The target is cobalt-precorrin-6A reductase from Salmonella typhimurium.

Target sequence: MNEGDVLVVGGTSDARALCRQLDAANVAYTLSVATPAGKALAGDIKGQVRCGRLEYGQMVAWLKENRTRWVIDASHPYAEMVSHNLLRACETAGVLLSRYQRPEQLSNLTHPLLYTARSIADACEIARRFGPRVLLTTGSKDLAVWRAGLAEKTLLARVLPVAEVIQRCSELGFGVGEIFALCGPFSADFNAAFYHQCRADVVITKASGAEGGYQEKVQPCLDAGIPCIVIARPTPLVTGDELLESQAAFAQRLSRWLAAAKE

Starting minibinder: MSEHYKGAYLIFKHFVKDARRYGAEYVTVLAIVTNEVITIILAGSNGFTILIQFKNDDPNNDEDLKELLEDLRRLGFDNIRAVYIGRR

The two are predicted to dock like this:
Amino acid sequence: MNEGDVLVVGGTSDARALCRQLDAANVAYTLSVATPAGKALAGDIKGQVRCGRLEYGQMVAWLKENRTRWVIDASHPYAEMVSHNLLRACETAGVLLSRYQRPEQLSNLTHPLLYTARSIADACEIARRFGPRVLLTTGSKDLAVWRAGLAEKTLLARVLPVAEVIQRCSELGFGVGEIFALCGPFSADFNAAFYHQCRADVVITKASGAEGGYQEKVQPCLDAGIPCIVIARPTPLVTGDELLESQAAFAQRLSRWLAAAKE
Amino acid sequence: MSEHYKGAYLIFKHFVKDARRYGAEYVTVLAIVTNEVITIILAGSNGFTILIQFKNDDPNNDEDLKELLEDLRRLGFDNIRAVYIGRR
């Protein structure tokens, strides 16, 4: 079994956990990460690690050259382009694709101040119920859409400290005191202080992302009495038996794959 | 002490804790003060970063900033610098 037989995609802690199961099963694999930071975090696994984004065509070529038999998409839930490209490439190359994605923690939670929105338009409708100051922690991609949908509100943008992003915020009319450029996973205590400093009347966020998950981003809103609107995860492109929602489910699928491979 | 100062202090306190927890060996503050805007940049050697701006439209801002920077020296920042541009 060569390093190309199994391809694991993702720079996440979940992807590395799957790699450790492959290690324990003595299965050769390659872990594909997009960034050097993701590669640095993968130092303790036995498989090969590759770094760099693969576009659709490059992915098809990789799968064929390496005679890949199984692809495991363990990329971040909001990494829609990666998941879409993997689906297309596996269909083209005739390669088995599974998706690893743990259930959203918020799916079983009820709180009077916690709202789930299925779209930006839905989130805007909910946000209009609350005060004038709306804190956006959903990244810079859709700021123009947010501005148009909440034109009557004071929008506060929490974005990455990247020149192009800050320039776009300015061009969209965000002024001094309305752009907050931050980088790093921050604690619940940091976020609590940040939301208070912003005087946010409502916070719009994603349940998980580069800056932390529920405990770091959402719980401080609820504890402070601030409405929190969570943008729903994209629907997984892989469904049924190949949607693996736990480490145990992956272990069972791996066992079945190994049994089939010996035949 | 203004509400902005108190909120900023708490953010910076937790910034230092978070940056150190994630391996920053060196954490710095740069304040850039003009007649119109106060910009504060915090940076950890591990890439943690904040850039925050305040309008410089309150006569108490200079004193509040001075107090904030002095308090930040006690929070474990390795370097704190203030630059004043076009004052008056």
């Amino acid at each position: 079994m060569n390093e190309g037989d199994v391809l694991v995609v993702g720079g996440t802690s979940d992807a590395r956990a799957l790699c450790r199961q492959l290690d324990a099963a003595n299965v050769a694999y390659t872990l594909s990460v997009a960034t050097p930071a993701g590669k640095a975090l993968a130092g303790d696994i036995k498989g090969q690690v590759r770094c760099g984004r693969l576009e659709y065509g490059q992915m098809v070529a990789w799968l064929k050259e390496n005679r890949t038999r199984w692809v495991i998409d363990a990329s971040h839930p909001y990494a829609e382009m990666v998941s879409h490209n993997l689906l297309r490439a596996c269909e083209t190359a005739g390669v088995l694709l599974s998706r690893y994605q743990r259930p959203e923690q918020l799916s079983n939670l009820t709180h009077p101040l916690l709202y789930t929105a299925r779209s930006i338009a839905d989130a805007c409708e909910i946000a209009r119920r609350f005060g004038p100051r709306v804190l956006l922690t959903t990244g810079s991609k859709d700021l123009a859409v947010w501005r148009a949908g909440l034109a009557e509100k004071t929008l506060l943008a929490r974005v990455l400290p990247v020149a192009e992003v800050i320039q776009r915020c300015s061009e969209l009319g965000f002024g001094v005191g309305e752009i907050f450029a931050l980088c790093g996973p921050f604690s619940a205590d940091f976020n609590a202080a940040f939301y208070h400093q912003c005087r946010a009347d409502v916070v719009i966020t994603k349940a998980s992302g580069a800056e932390g998950g529920y405990q770091e981003k959402v719980q401080p809103c609820l504890d402070a009495g601030i409405p929190c609107i969570v943008i729903a995860r994209p629907t997984p492109l892989v469904t049924g038996d190949e949607l693996l929602e736990s480490q145990a489910a992956f272990a069972q699928r791996l066992s079945r794959w190994l049994a089939a491979a010996k035949e | 002490m203004s509400e902005h100062y108190k909120g900023a202090y708490l953010i910076f306190k937790h910034f230092v804790k978070d940056a150190r927890r994630y391996g920053a060996e060196y954490v710095t503050v740069l304040a850039i003060v003009t007649n119109e805007v106060i910009t504060i940049i915090l940076a950890g050697s591990n890439g943690f970063t904040i850039l925050i701006q305040f309008k410089n439209d309150d006569p108490n801002n200079d004193e509040d900033l001075k107090e904030l920077l002095e308090d930040l020296r006690r929070l474990g920042f390795d370097n704190i610098r203030a630059v004043y541009i076009g004052r008056r």

All structures and binding effects described here are computed, not measured.

Q: What does L51→Q + Q53→T do to the binder's predicted affinity for the target?

A: It lowers it sharply. In the starting design, L51 on the binder's third strand shares a backbone hydrogen bond with target A181, while binder Q53 grazes target V176 and G177. The mutant cannot be placed reliably on the target. Glutamine could make the same backbone bond, so the loss of leucine's hydrophobic side chain may matter, but neither mutation is tested alone.

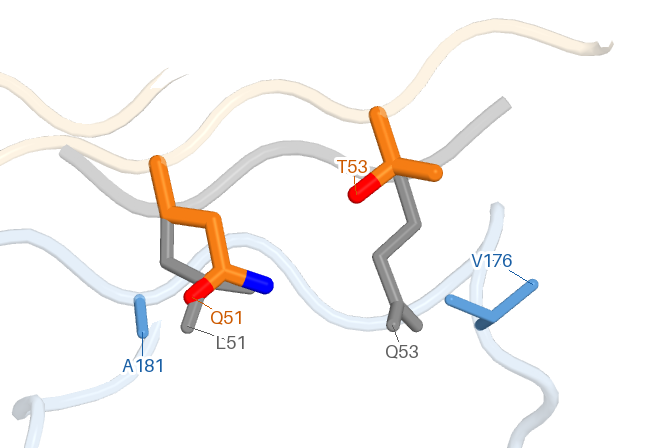
L51→Q + Q53→T near target V176 and A181, with old side chains in gray, new ones in orange and target residues in blue. The close-ups each come from a single predicted structure, whose polar contacts are dashed; the text follows the consensus of the predictions, so the two can differ.

Q: Does predicted binding rise after G7→N?

A: No, it falls steeply. G7, in the binder's first helix, lightly brushes target Q197, and with asparagine there no convincing complex emerges. The position may have little room for a side chain, though so faint a contact cannot establish that.

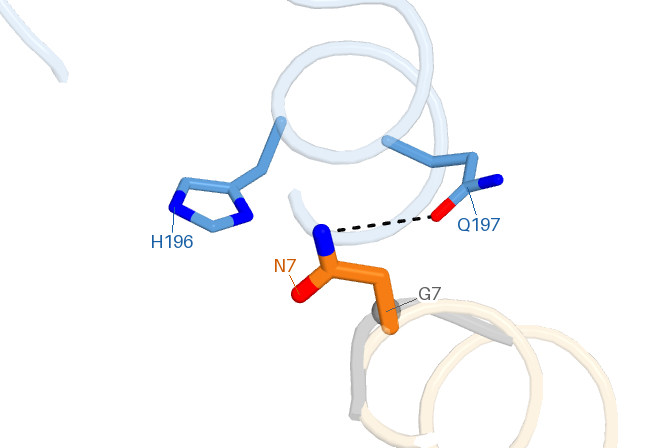
G7→N beside target H196 and Q197.

Q: True or false: relative to the current lead, still the starting design, T49→S is predicted to favor binding?

A: False; predicted binding is about the same. Serine keeps this strand position's backbone hydrogen bond with target C183 but gives up threonine's packing against target P161. Elsewhere, binder H4 gains a backbone hydrogen bond to target Q197. Threonine's methyl group seems dispensable, but the mutation is not carried forward.

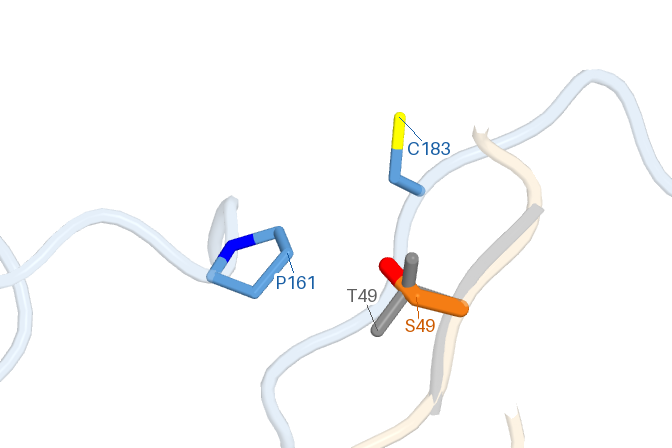
T49→S with target P161 and C183.

Q: Is H4→F + L10→E expected to make the binder stick better?

A: Yes, it improves predicted binding, and this mutant becomes the current lead. Both positions lie in the binder's first helix. H4 only skims target Q197, and F4 has no consistent target contact. E10, like the leucine it replaces, just reaches target A193.

Over on the third strand, binder I52 now rests against target F180, a good hydrophobic match. The benefit may therefore be indirect. Contacts at the mutated positions don't explain it, and neither mutation can take sole credit.

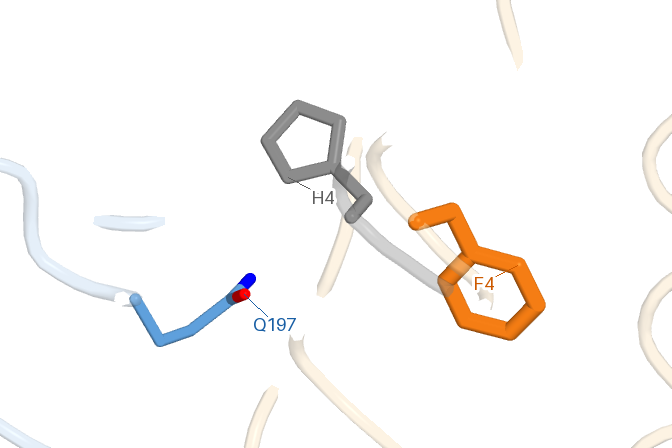
H4→F near target Q197.

Q: How would D18→N + I50→M change the binder's engagement with the target?

A: It greatly weakens predicted engagement. Binder D18, in the first helix, lies against target F186 and S187 and hydrogen bonds to both the backbone and side chain of S187. Binder I50, in the third strand, nestles against target L182 and F190. The mutant has no dependable binding mode. Asparagine removes a charge and methionine swaps a branched side chain for a flexible one, so either could be responsible.

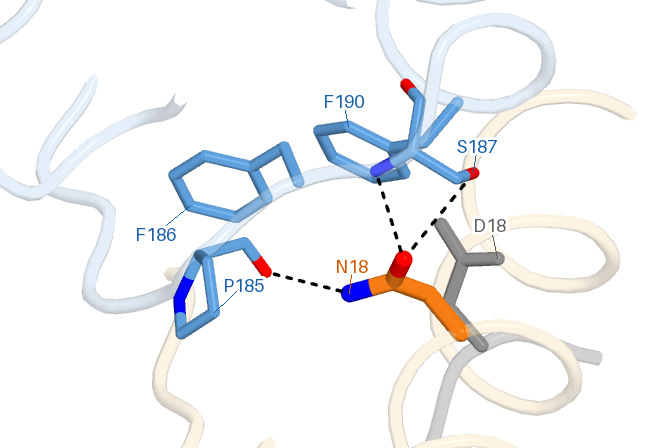
D18→N among target P185, F186, S187 and F190.

Q: What is the verdict on D18→L: tighter, looser or the same?

A: Much looser, by prediction, with no well-defined complex. Leucine is close to aspartate in size, but its side chain cannot accept hydrogen bonds from target S187. This single mutation suggests that the spot needs a polar partner, despite the aromatic rings nearby.

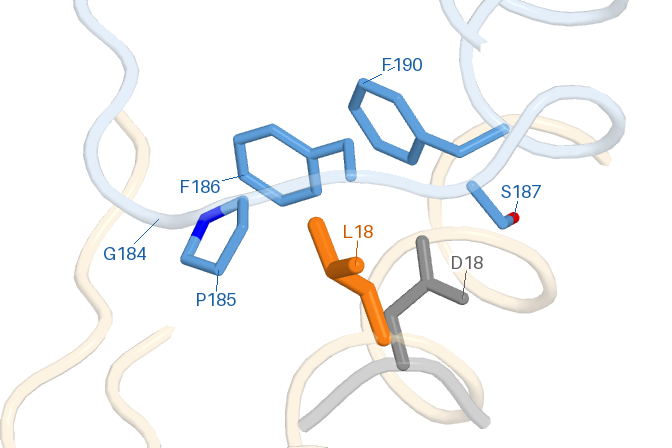
D18→L laid onto the earlier design's pose, with target G184, P185, F186, S187 and F190.

Q: What does T49→V do to predicted affinity?

A: It lowers it. Valine keeps both the packing against target P161 and the backbone bond with target C183, so the contacts don't account for the drop. Serine was tolerated in the starting design and shares threonine's hydroxyl, whereas valine shares only its shape. The hydroxyl may be the useful part.

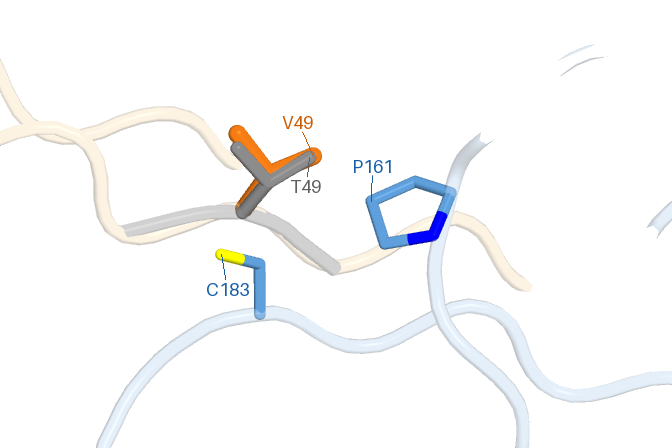
T49→V with target P161 and C183.

Q: Does modelled binding rise after V37→F?

A: No, it falls. V37, on the binder's second strand, sits against target V176, and so does phenylalanine. The ring finds no additional partner, and its bulk may be awkward to accommodate.

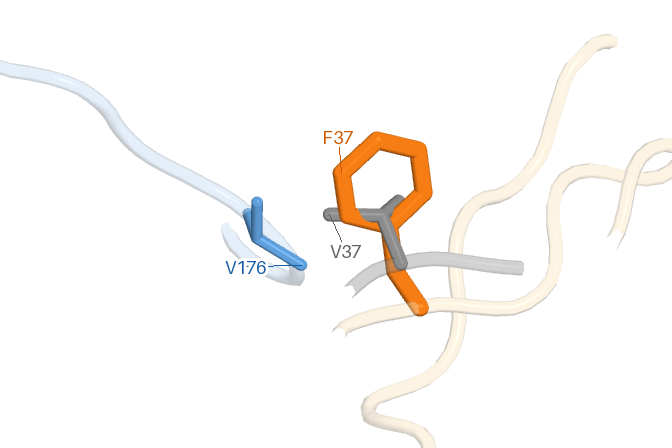
V37→F next to target V176.

Q: True or false: E3→S + G47→Y would favor binding compared with the current lead?

A: False; it is predicted to disfavor binding strongly. Binder E3, in the first helix, makes glancing contact with target Q197, as binder G47, in the third strand, does with target C183. The mutant's position on the target is uncertain. A large ring replacing glycine could crowd the strand or strain its backbone, but that effect cannot be separated from E3→S.

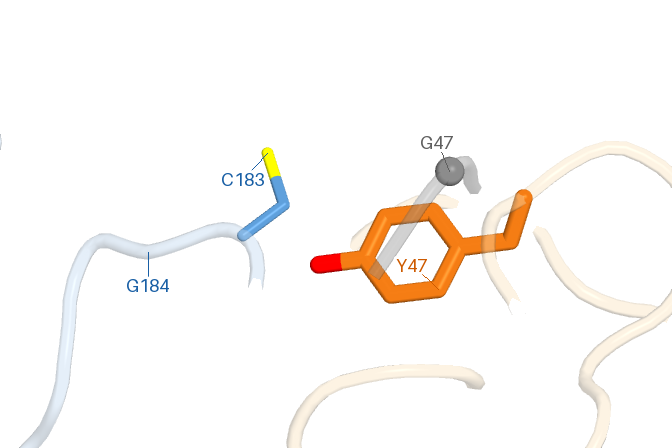
G47→Y beside target C183 and G184.

Q: Should we expect F15→Y + Y22→L to make the binder stick better?

A: No, predicted binding is far worse. In the current lead's first helix, F15 meets target F186 and F190, while Y22 leans on target P185. No trustworthy arrangement is found for the mutant. Adding a hydroxyl to a greasy cluster could be costly, as could removing an aromatic ring from beside proline, and the pair doesn't tell us which matters more.

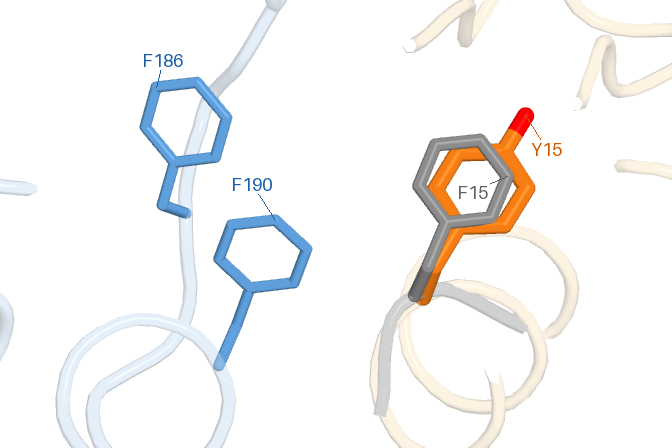
F15→Y with target F186 and F190.

Q: How would D18→S change engagement with the target?

A: It severely weakens modelled engagement, leaving no clear docking position. Serine can form hydrogen bonds, but it is shorter than aspartate and uncharged. Polarity alone seems insufficient to replace aspartate's bonds to target S187.

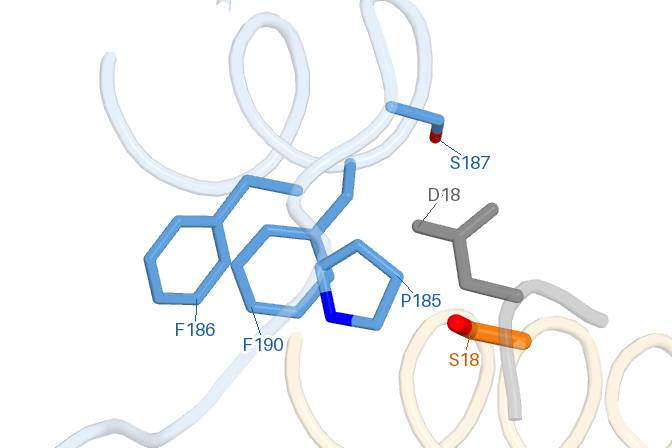
D18→S among target P185, F186, S187 and F190.

Q: Tighter, looser or the same: what is the verdict on A8→L?

A: Tighter, as computed, so it joins H4→F + L10→E in the current lead. Before the mutation, A8 in the binder's first helix has only marginal contact with target Q197. The longer leucine settles against that glutamine, plausibly covering the nonpolar part of its side chain.

Binder F4 also gains a backbone hydrogen bond to target Q197, and binder Q53 pairs backbone to backbone with target G177. A better local fit may help seat both helix and strand.

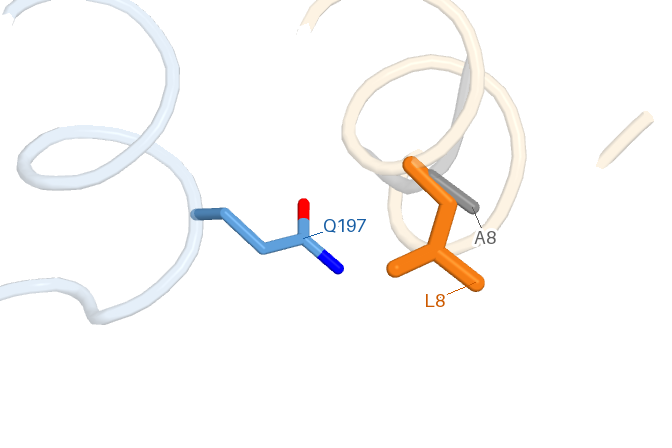
A8→L beside target Q197.

Q: What does I11→F + D18→Y do to predicted affinity?

A: It lowers it drastically. Binder I11, in the first helix, fits among target F190, A193, F194 and Q197, while binder D18 bonds to target S187. With bulky rings at both positions, no credible complex emerges. Other replacements of D18 are damaging alone, so this says little about whether phenylalanine could fit at position 11.

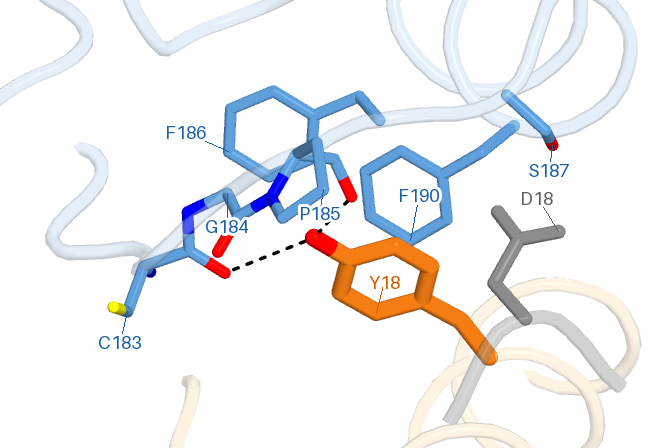
D18→Y with target C183 through S187 and F190.

Q: With L8 now in the binder, does predicted binding rise after D18→S?

A: No, it again falls steeply. This time the contacts can be read: serine hydrogen bonds to the backbone of target P185, and aspartate's contacts with target F186 and S187 are gone. Binder F48 also loses its packing against target F186. The substitute bond apparently cannot hold this loop in the same way.

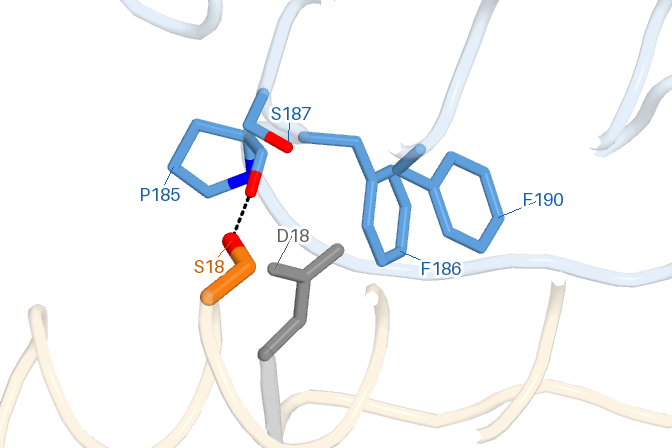
D18→S near target P185, F186, S187 and F190.

Q: True or false: V37→E + Q53→S would favor binding relative to the current lead?

A: False; predicted binding is essentially unchanged, and the pair is not kept. Binder E37 still lies against target V176, perhaps through its methylene groups. Binder S53 retains the bond with target G177, which involves only backbone atoms. Both strand positions look tolerant of these polar residues, although opposing effects could cancel.

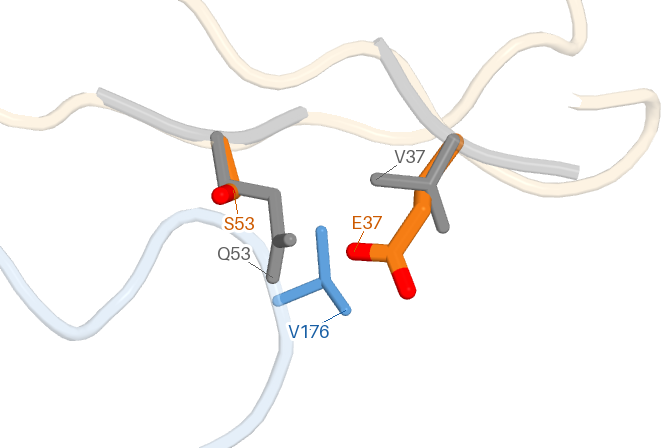
V37→E + Q53→S near target V176.

The best design overall carries H4→F + A8→L + L10→E, and its predicted binding is far better than that of the starting design.

Final sequence: MSEFYKGLYEIFKHFVKDARRYGAEYVTVLAIVTNEVITIILAGSNGFTILIQFKNDDPNNDEDLKELLEDLRRLGFDNIRAVYIGRR

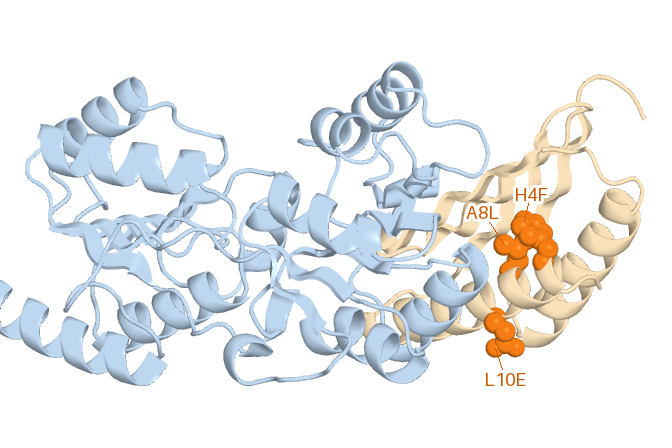
The final complex, with the target in pale blue, the binder in pale orange and side chains that differ from the start as orange spheres.

For this target, the predictions favor a helix and a strand working together. On the binder's helix, hydrophobic I11 and aromatic F15 cover the patch around target F186, F190 and F194, flanked by binder H14 and Y22. The clearest preference is for aspartate at binder position 18, bonded to target S187. Leucine is favored over alanine at position 8, facing target Q197, and binder F4 and E10 are supported as a pair.

The binder's third strand pairs its backbone with target G177, A181 and C183, while its hydrophobic F48, I50 and I52 supply packing. A small hydroxyl-bearing residue is preferred at position 49.

The predictions argue against replacing the binder's D18, and against asparagine at 7, phenylalanine at 37 or valine at 49. Keeping its I11, F15, Y22, G47, I50 and L51 is also prudent, though each was changed only alongside another mutation.